User: What surface of the target, an RcnB family protein, does this nanobody cover?

Reply: An aromatic-rich stretch of loops, a short strand and a small helix. The structures are computed, and every effect comes from comparing predicted interfaces rather than from measurement.

User: Here are the sequences, numbered sequentially along each chain rather than by an antibody scheme.

Target: MSRVFRETRRDMTVRDRWNSDWRNDRRYDWRRYRDYNRSLFYLGSYYDPFGYGYNRFQIGWSLWPSYYGQNYWINDPWQYRLPPAYGPYRWVRYWDDALLVNVYTGEVVDVLYSFFW

Starting binder: EVQLVESGGGLVQPGGSLRLSCAASGRTISNYNVGWFRQAPGQEREFVALISRSGYKTDYSDSAKGRFTISRDNAKNTVYLQMNSLKPEDTGVYFCAAGRGPSLNFSYWGQGTQVTVSS

Backbone model:
Amino acid sequence: MSRVFRETRRDMTVRDRWNSDWRNDRRYDWRRYRDYNRSLFYLGSYYDPFGYGYNRFQIGWSLWPSYYGQNYWINDPWQYRLPPAYGPYRWVRYWDDALLVNVYTGEVVDVLYSFFW
Amino acid sequence: EVQLVESGGGLVQPGGSLRLSCAASGRTISNYNVGWFRQAPGQEREFVALISRSGYKTDYSDSAKGRFTISRDNAKNTVYLQMNSLKPEDTGVYFCAAGRGPSLNFSYWGQGTQVTVSS
């Protein structure tokens, strides 16, 4: 645990910055992939941890911790042709959106609205 | 429009307890989500706990979970943070904040109350 954690921190000694360049990478052409794999993107009912309805979360917002609890993680982003999350980031489901969230601060750093059905 | 004033801070020994109060005026606190944050010297402000405006649902940082309890008393227009099993790393200025939206980007902030945990 601590050895892996230290190596991860050392690998990120410069600045761990997320950017949207992955959207131009053919490996992550999720729109086309989704068109051919529609049933994969049907996730069923969403449980809001606070009983609230949908709110369009925006890049730069900081979420409450329960919104990015492990139950909401997208554990295999590649399954949906999303890029791997690294360092402090995790892809999470929010209603039909996919959010990339810093799990230490709650900050949303990328978002795909209406990603799931 | 809503004004928030924190109180209840002080010097306490490790393992001790404090109860912070966030008194609201100008508007009823029942219409707001309320959070507690803390800031140690030279560090960024960090989230501690929140209580939603509806259903009295709460959320906590990992460092606060199990030791701190946030609660509200709408009749007194006040939100509380009960802090138990205090540690030196809990030292800092504690702020309450209020907002209507479901994020930590709160619109209204108090001026803070100092908590010092040392032997």

Each design modifies the best so far, the template. Which way does L50M/P102V/L104M shift affinity?

Reply: Downward; affinity likely drops. Binder L50 in CDR2 and L104 in CDR3 rest against target W64, while P102 meets target Y52, N55 and F57. The variant has no reliable pose, and no single swap can be blamed.

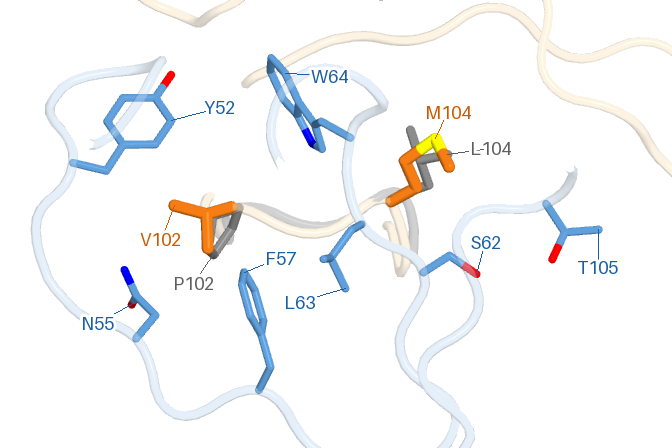
P102V and L104M near target Y52, F57 and W64, with old side chains gray, new ones orange and target residues blue. The close-ups each come from a single predicted structure, whose polar contacts are dashed; only those that persist from model to model count as bonds in the text.

User: Does G101R gain or lose affinity?

Reply: It gains substantially in the prediction and becomes the template. The CDR3 glycine only grazes target W64, whereas arginine packs against target W61. Long, positively charged side chains often lie well against tryptophan rings, which may explain the gain.

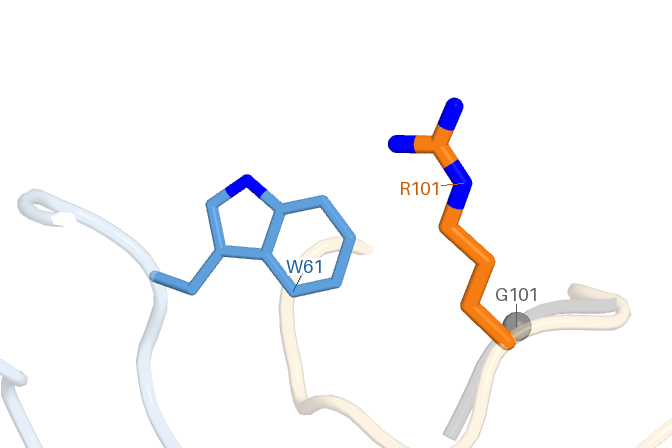
G101R beside target W61.

User: What's the verdict on K57I?

Reply: Unfavourable, with much weaker predicted binding. This CDR2 lysine lies against target F50. Isoleucine could in principle do likewise, but no dependable pose emerges, so the contacts offer no explanation.

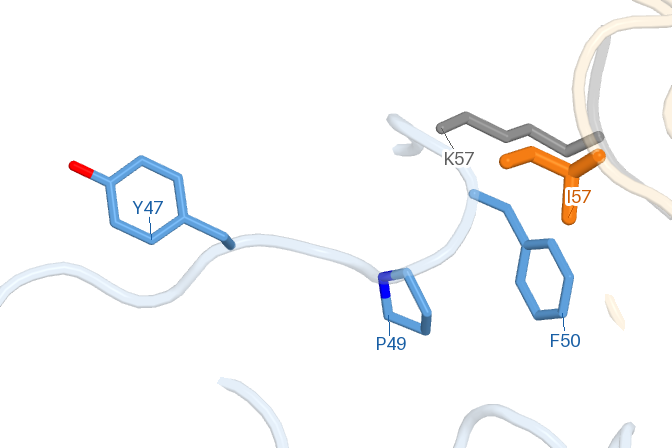
K57I near target Y47, P49 and F50.

User: Would L50T/S52F/K57F hurt binding?

Reply: Yes, it's predicted to hurt badly. In the template, these CDR2 residues respectively pack against target W64, brush Y52 and lean on F50. Two new rings may crowd that surface, though the variant's placement is too uncertain to tell.

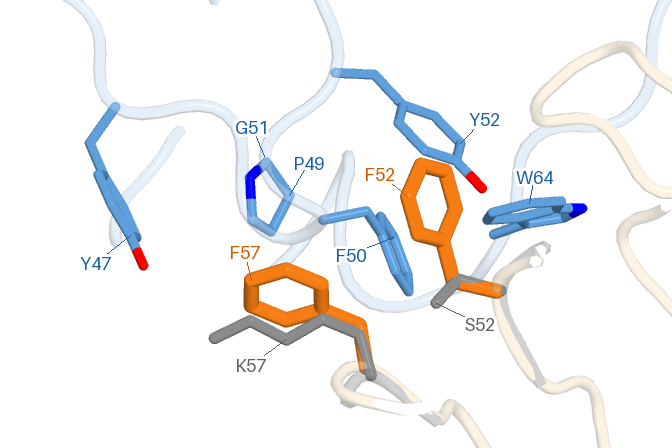
S52F and K57F, laid onto the earlier pose, near target F50, Y52 and W64.

User: Where does L104S take affinity?

Reply: Likely downward. Serine keeps the backbone hydrogen bond to target S62 but trades leucine's packing on target W64 for a hydrogen bond. Binder L50 and F106 pick up contacts with target F50 and W64 respectively, yet these apparently cannot replace the lost nonpolar cover.

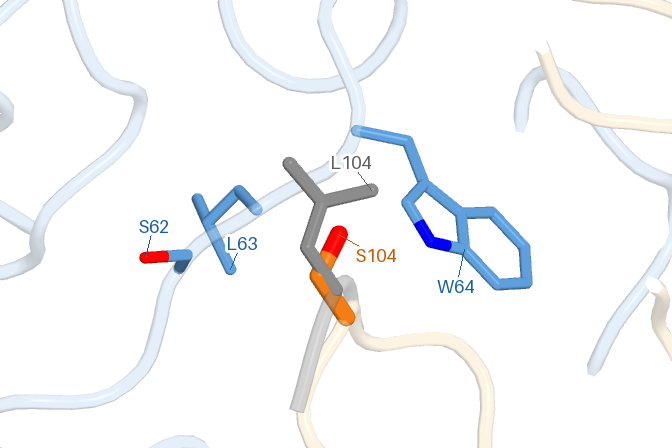
L104S beside target S62, L63 and W64.

User: Is K57I/P102G/N105H a gain or a loss?

Reply: A large predicted loss, with no trustworthy pose. Besides altering the contact with target F50, it replaces N105, which hydrogen-bonds to the backbone of target S62, and P102, now nestled among target Y52, N55, F57, W64 and Y67. Glycine may leave that hollow empty and loosen CDR3.

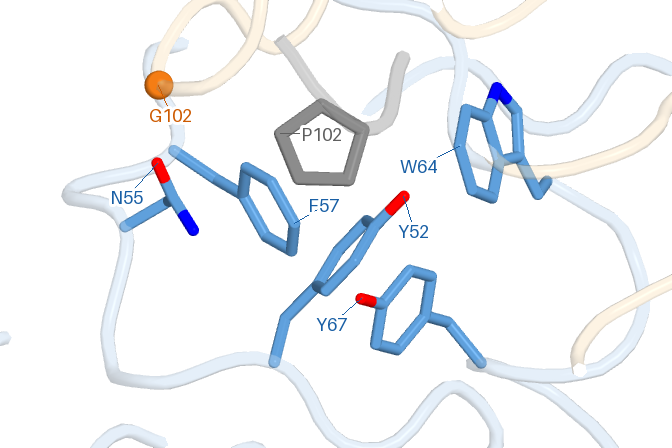
P102G, laid onto the earlier pose, among target Y52, N55, F57, W64 and Y67.

User: How do you rate S103H?

Reply: Unfavourable; predicted binding falls sharply. The backbone of binder S103 hydrogen-bonds to target W64. Histidine has the same backbone, but the complex no longer settles, so perhaps its ring fits poorly this close to the target.

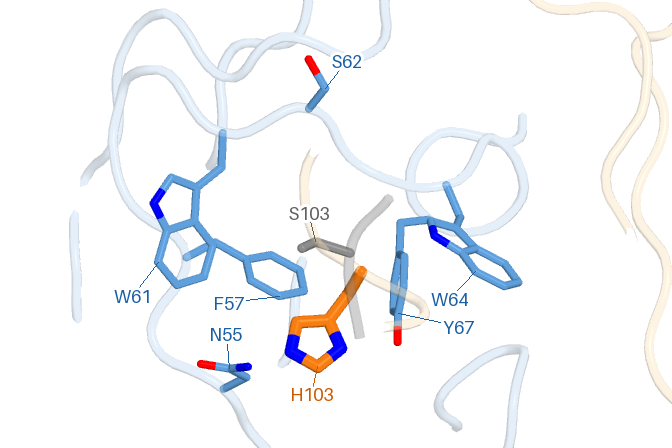
S103H near target F57, W61, S62 and W64.

User: Would N33F weaken the grip?

Reply: Yes, it's expected to weaken it greatly. N33 in CDR1 hydrogen-bonds to target Y52 and packs against both Y52 and W64. Phenylalanine cannot make that bond and may be too bulky, although there is no firm pose to confirm this.

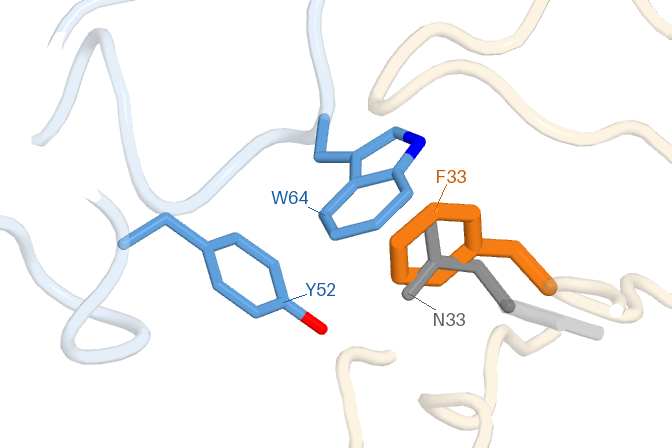
N33F beside target Y52 and W64.

User: Which direction for N33Y/L50I/R53Y?

Reply: Steeply downward in the prediction, with no convincing pose. Binder N33 and R53 both hydrogen-bond to target Y52, the latter through its backbone, and L50 touches target W64. The result fits a dislike of rings at binder position 33, but the other swaps may contribute.

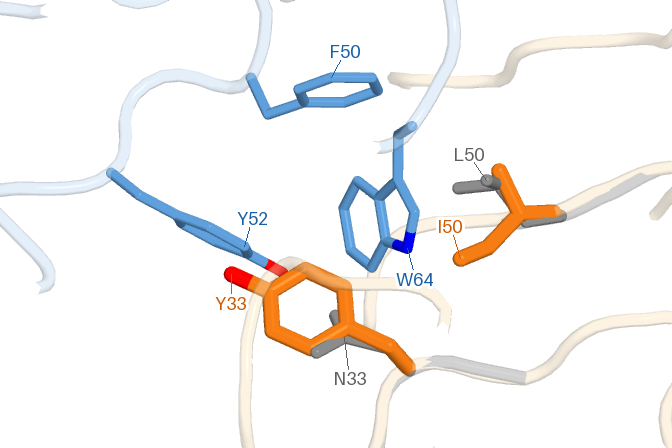
N33Y and L50I, laid onto the earlier pose, near target F50, Y52 and W64.

User: Does K57R/P102A/S103G lose or gain?

Reply: It loses heavily in predicted affinity, and its placement is unresolved. Arginine keeps the charge beside target F50, but the other swaps trim the CDR3 residues that meet target W64. Added flexibility there is a plausible cause.

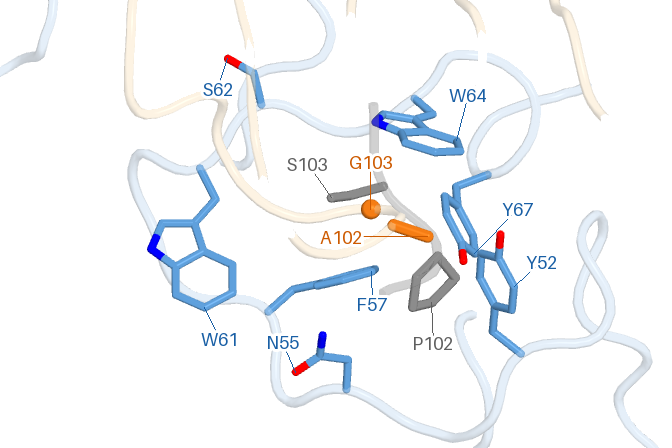
P102A and S103G near target Y52, F57, W61 and W64.

User: Your verdict on L50W/D59L/P102G?

Reply: Unfavourable, with far weaker modelled binding and no credible pose. D59 in CDR2 packs against target F50, P65 and S66, hydrogen-bonding to both the side chain and backbone of S66. Leucine cannot supply those bonds, though added bulk by target W64 or the missing proline could also matter.

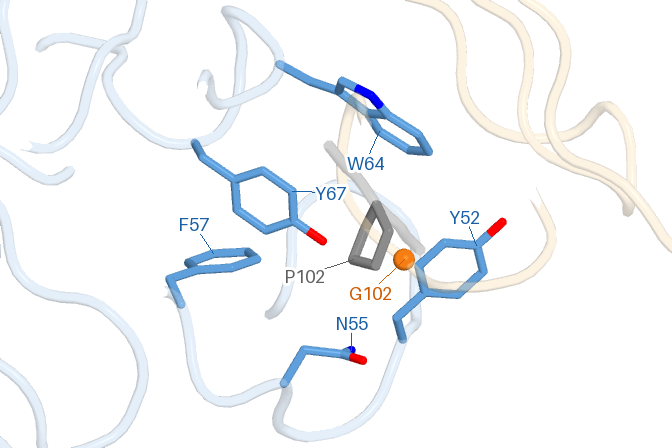
P102G, laid onto the earlier pose, near target Y52, F57, W64 and Y67.

User: Would S52T/R53Q/S103N hurt?

Reply: No, it should help, and it becomes the template. Binder T52 packs against target Y52 and W64, where serine only brushed Y52. N103 keeps the backbone bond to target W64 and reaches W61, while binder L104 adds target L63. In exchange, Q53 gives up arginine's hydrogen bond and packing with target Y52, and binder N33 stops packing there. This comparison cannot divide the credit.

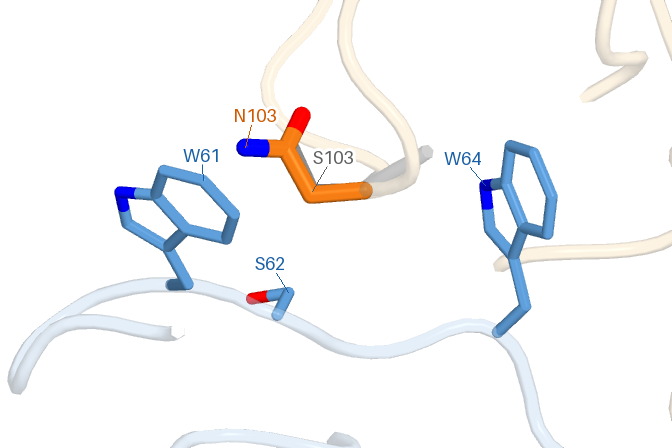
S103N, with the old binder laid onto the new pose, beside target W61, S62 and W64.

User: How does Q53R/G55R/K57I shift affinity?

Reply: In neither direction; it is likely about unchanged, so the template stays. Binder R53 merely skims target Y52, as glutamine does, and R55 brushes target F50 and G51, where glycine has no steady contact. I57 takes over lysine's packing on target F50, so isoleucine is tolerated in this setting.

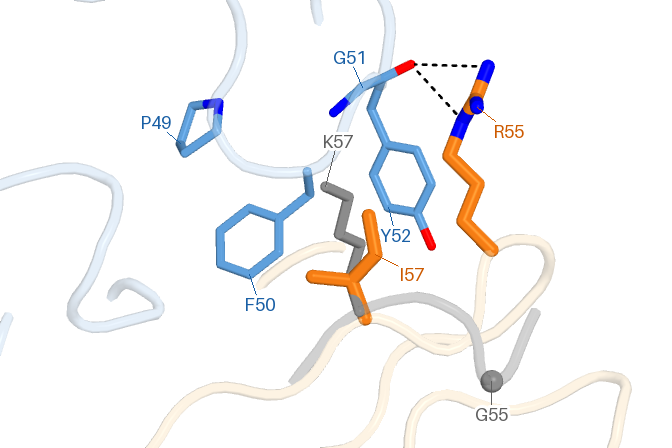
K57I and G55R near target P49, F50, G51 and Y52.

User: Does reverting with T52S gain or lose?

Reply: It loses predicted affinity. The pose shifts, and packing on target Y52 and W64 dwindles to a graze of Y52. This isolates one earlier swap and suggests that threonine's extra methyl group fills useful space between the rings.

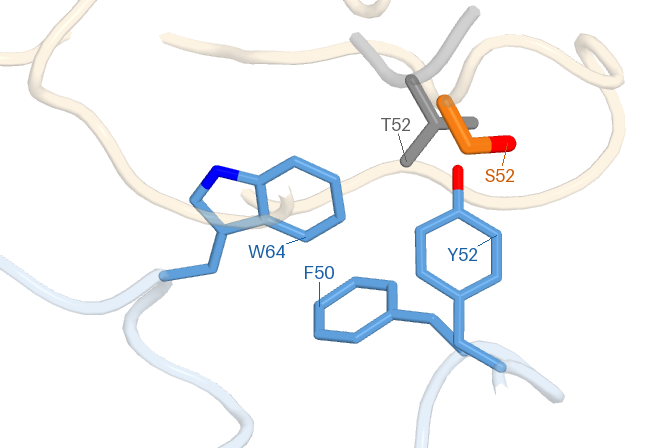
T52S near target F50, Y52 and W64.

User: And the verdict on T52L?

Reply: Neutral. Predicted binding is about the same, so threonine stays. In a shifted pose, leucine adds target F50 to Y52 and W64, and binder K57 hydrogen-bonds to the backbone of F50. Binder P102 loses target Y52, however, so the changes may cancel.

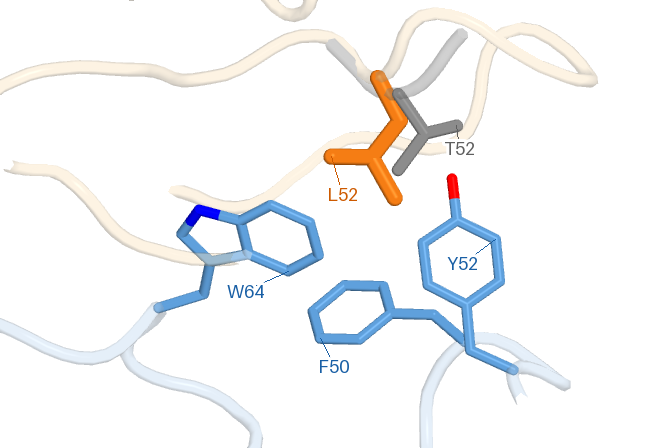
T52L among target F50, Y52 and W64.

User: Would L50S/R101Y/N105Y harm binding?

Reply: Yes, severely, according to the prediction. Binder R101 and N105 both lie against target W61, N105 bonds to the backbone of target S62, and L50 covers target W64. All these contacts are at risk, and with no stable pose the causes cannot be separated.

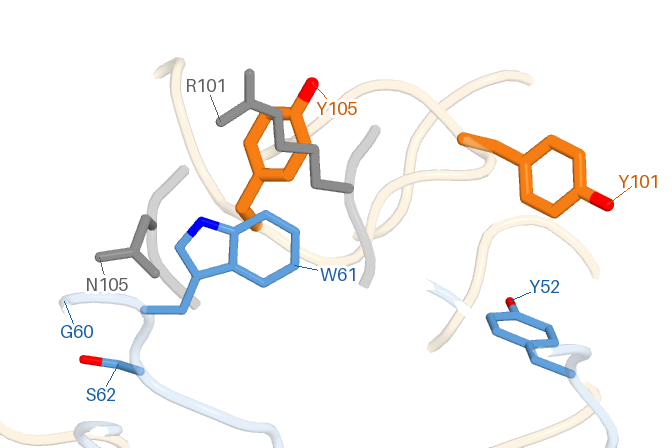
N105Y and R101Y, laid onto the earlier pose, near target G60, W61 and S62.

User: Which way does G55R/Y56G/K57I move affinity?

Reply: Upward; affinity likely rises, and all three swaps carry forward. Binder positions 55 and 56 make no steady target contact before or after, and I57 packs against target F50 as lysine does. The contacts don't explain the gain. Glycine might let CDR2 settle differently, but nothing isolates it.

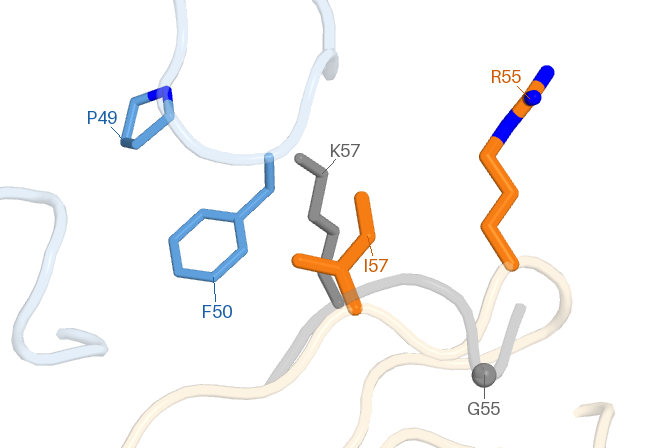
K57I and G55R near target P49 and F50.

User: Which design is best overall?

Reply: That last one, carrying S52T/R53Q/G55R/Y56G/K57I/G101R/S103N. It has a confidently modelled interface and is predicted to bind far better than the start.

Its sequence: EVQLVESGGGLVQPGGSLRLSCAASGRTISNYNVGWFRQAPGQEREFVALITQSRGITDYSDSAKGRFTISRDNAKNTVYLQMNSLKPEDTGVYFCAAGRRPNLNFSYWGQGTQVTVSS

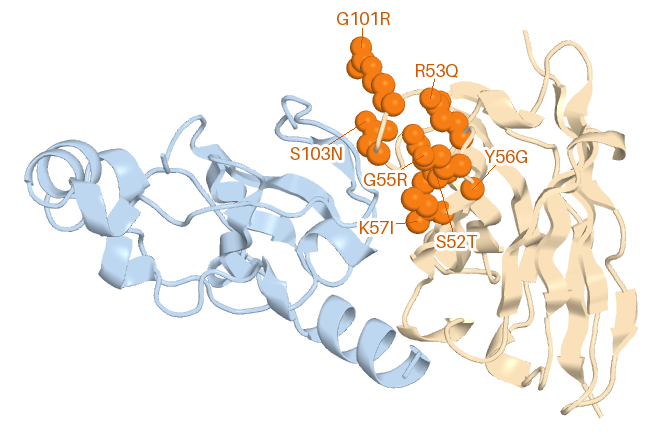
The whole final complex, with the target pale blue, the binder pale orange and side chains that differ from the start as orange spheres.

User: So what does this target want from a binder?

Reply: The predictions favour covering its aromatic rings while keeping a few hydrogen bonds. Binder N33, L50, T52, P102 and L104 surround target W64. Position 104 prefers leucine to serine, and position 52 does better with threonine than serine, with leucine about equal to threonine. Target W61 suits arginine at binder position 101, supported by P102, N103 and N105.

Binder N103 bonds through its backbone to target W64, L104 and N105 bond to the backbone of target S62, and D59 anchors target S66 beside the contact between framework F47 and target P65. Target F50 accepts lysine or isoleucine at binder position 57, but isoleucine only alongside other swaps.

The predictions argue against phenylalanine at binder position 33 and histidine at 103. Every design replacing L50, D59, P102 or N105 also fares worse, though always with accompanying swaps, so keeping those residues is prudent rather than proven necessary.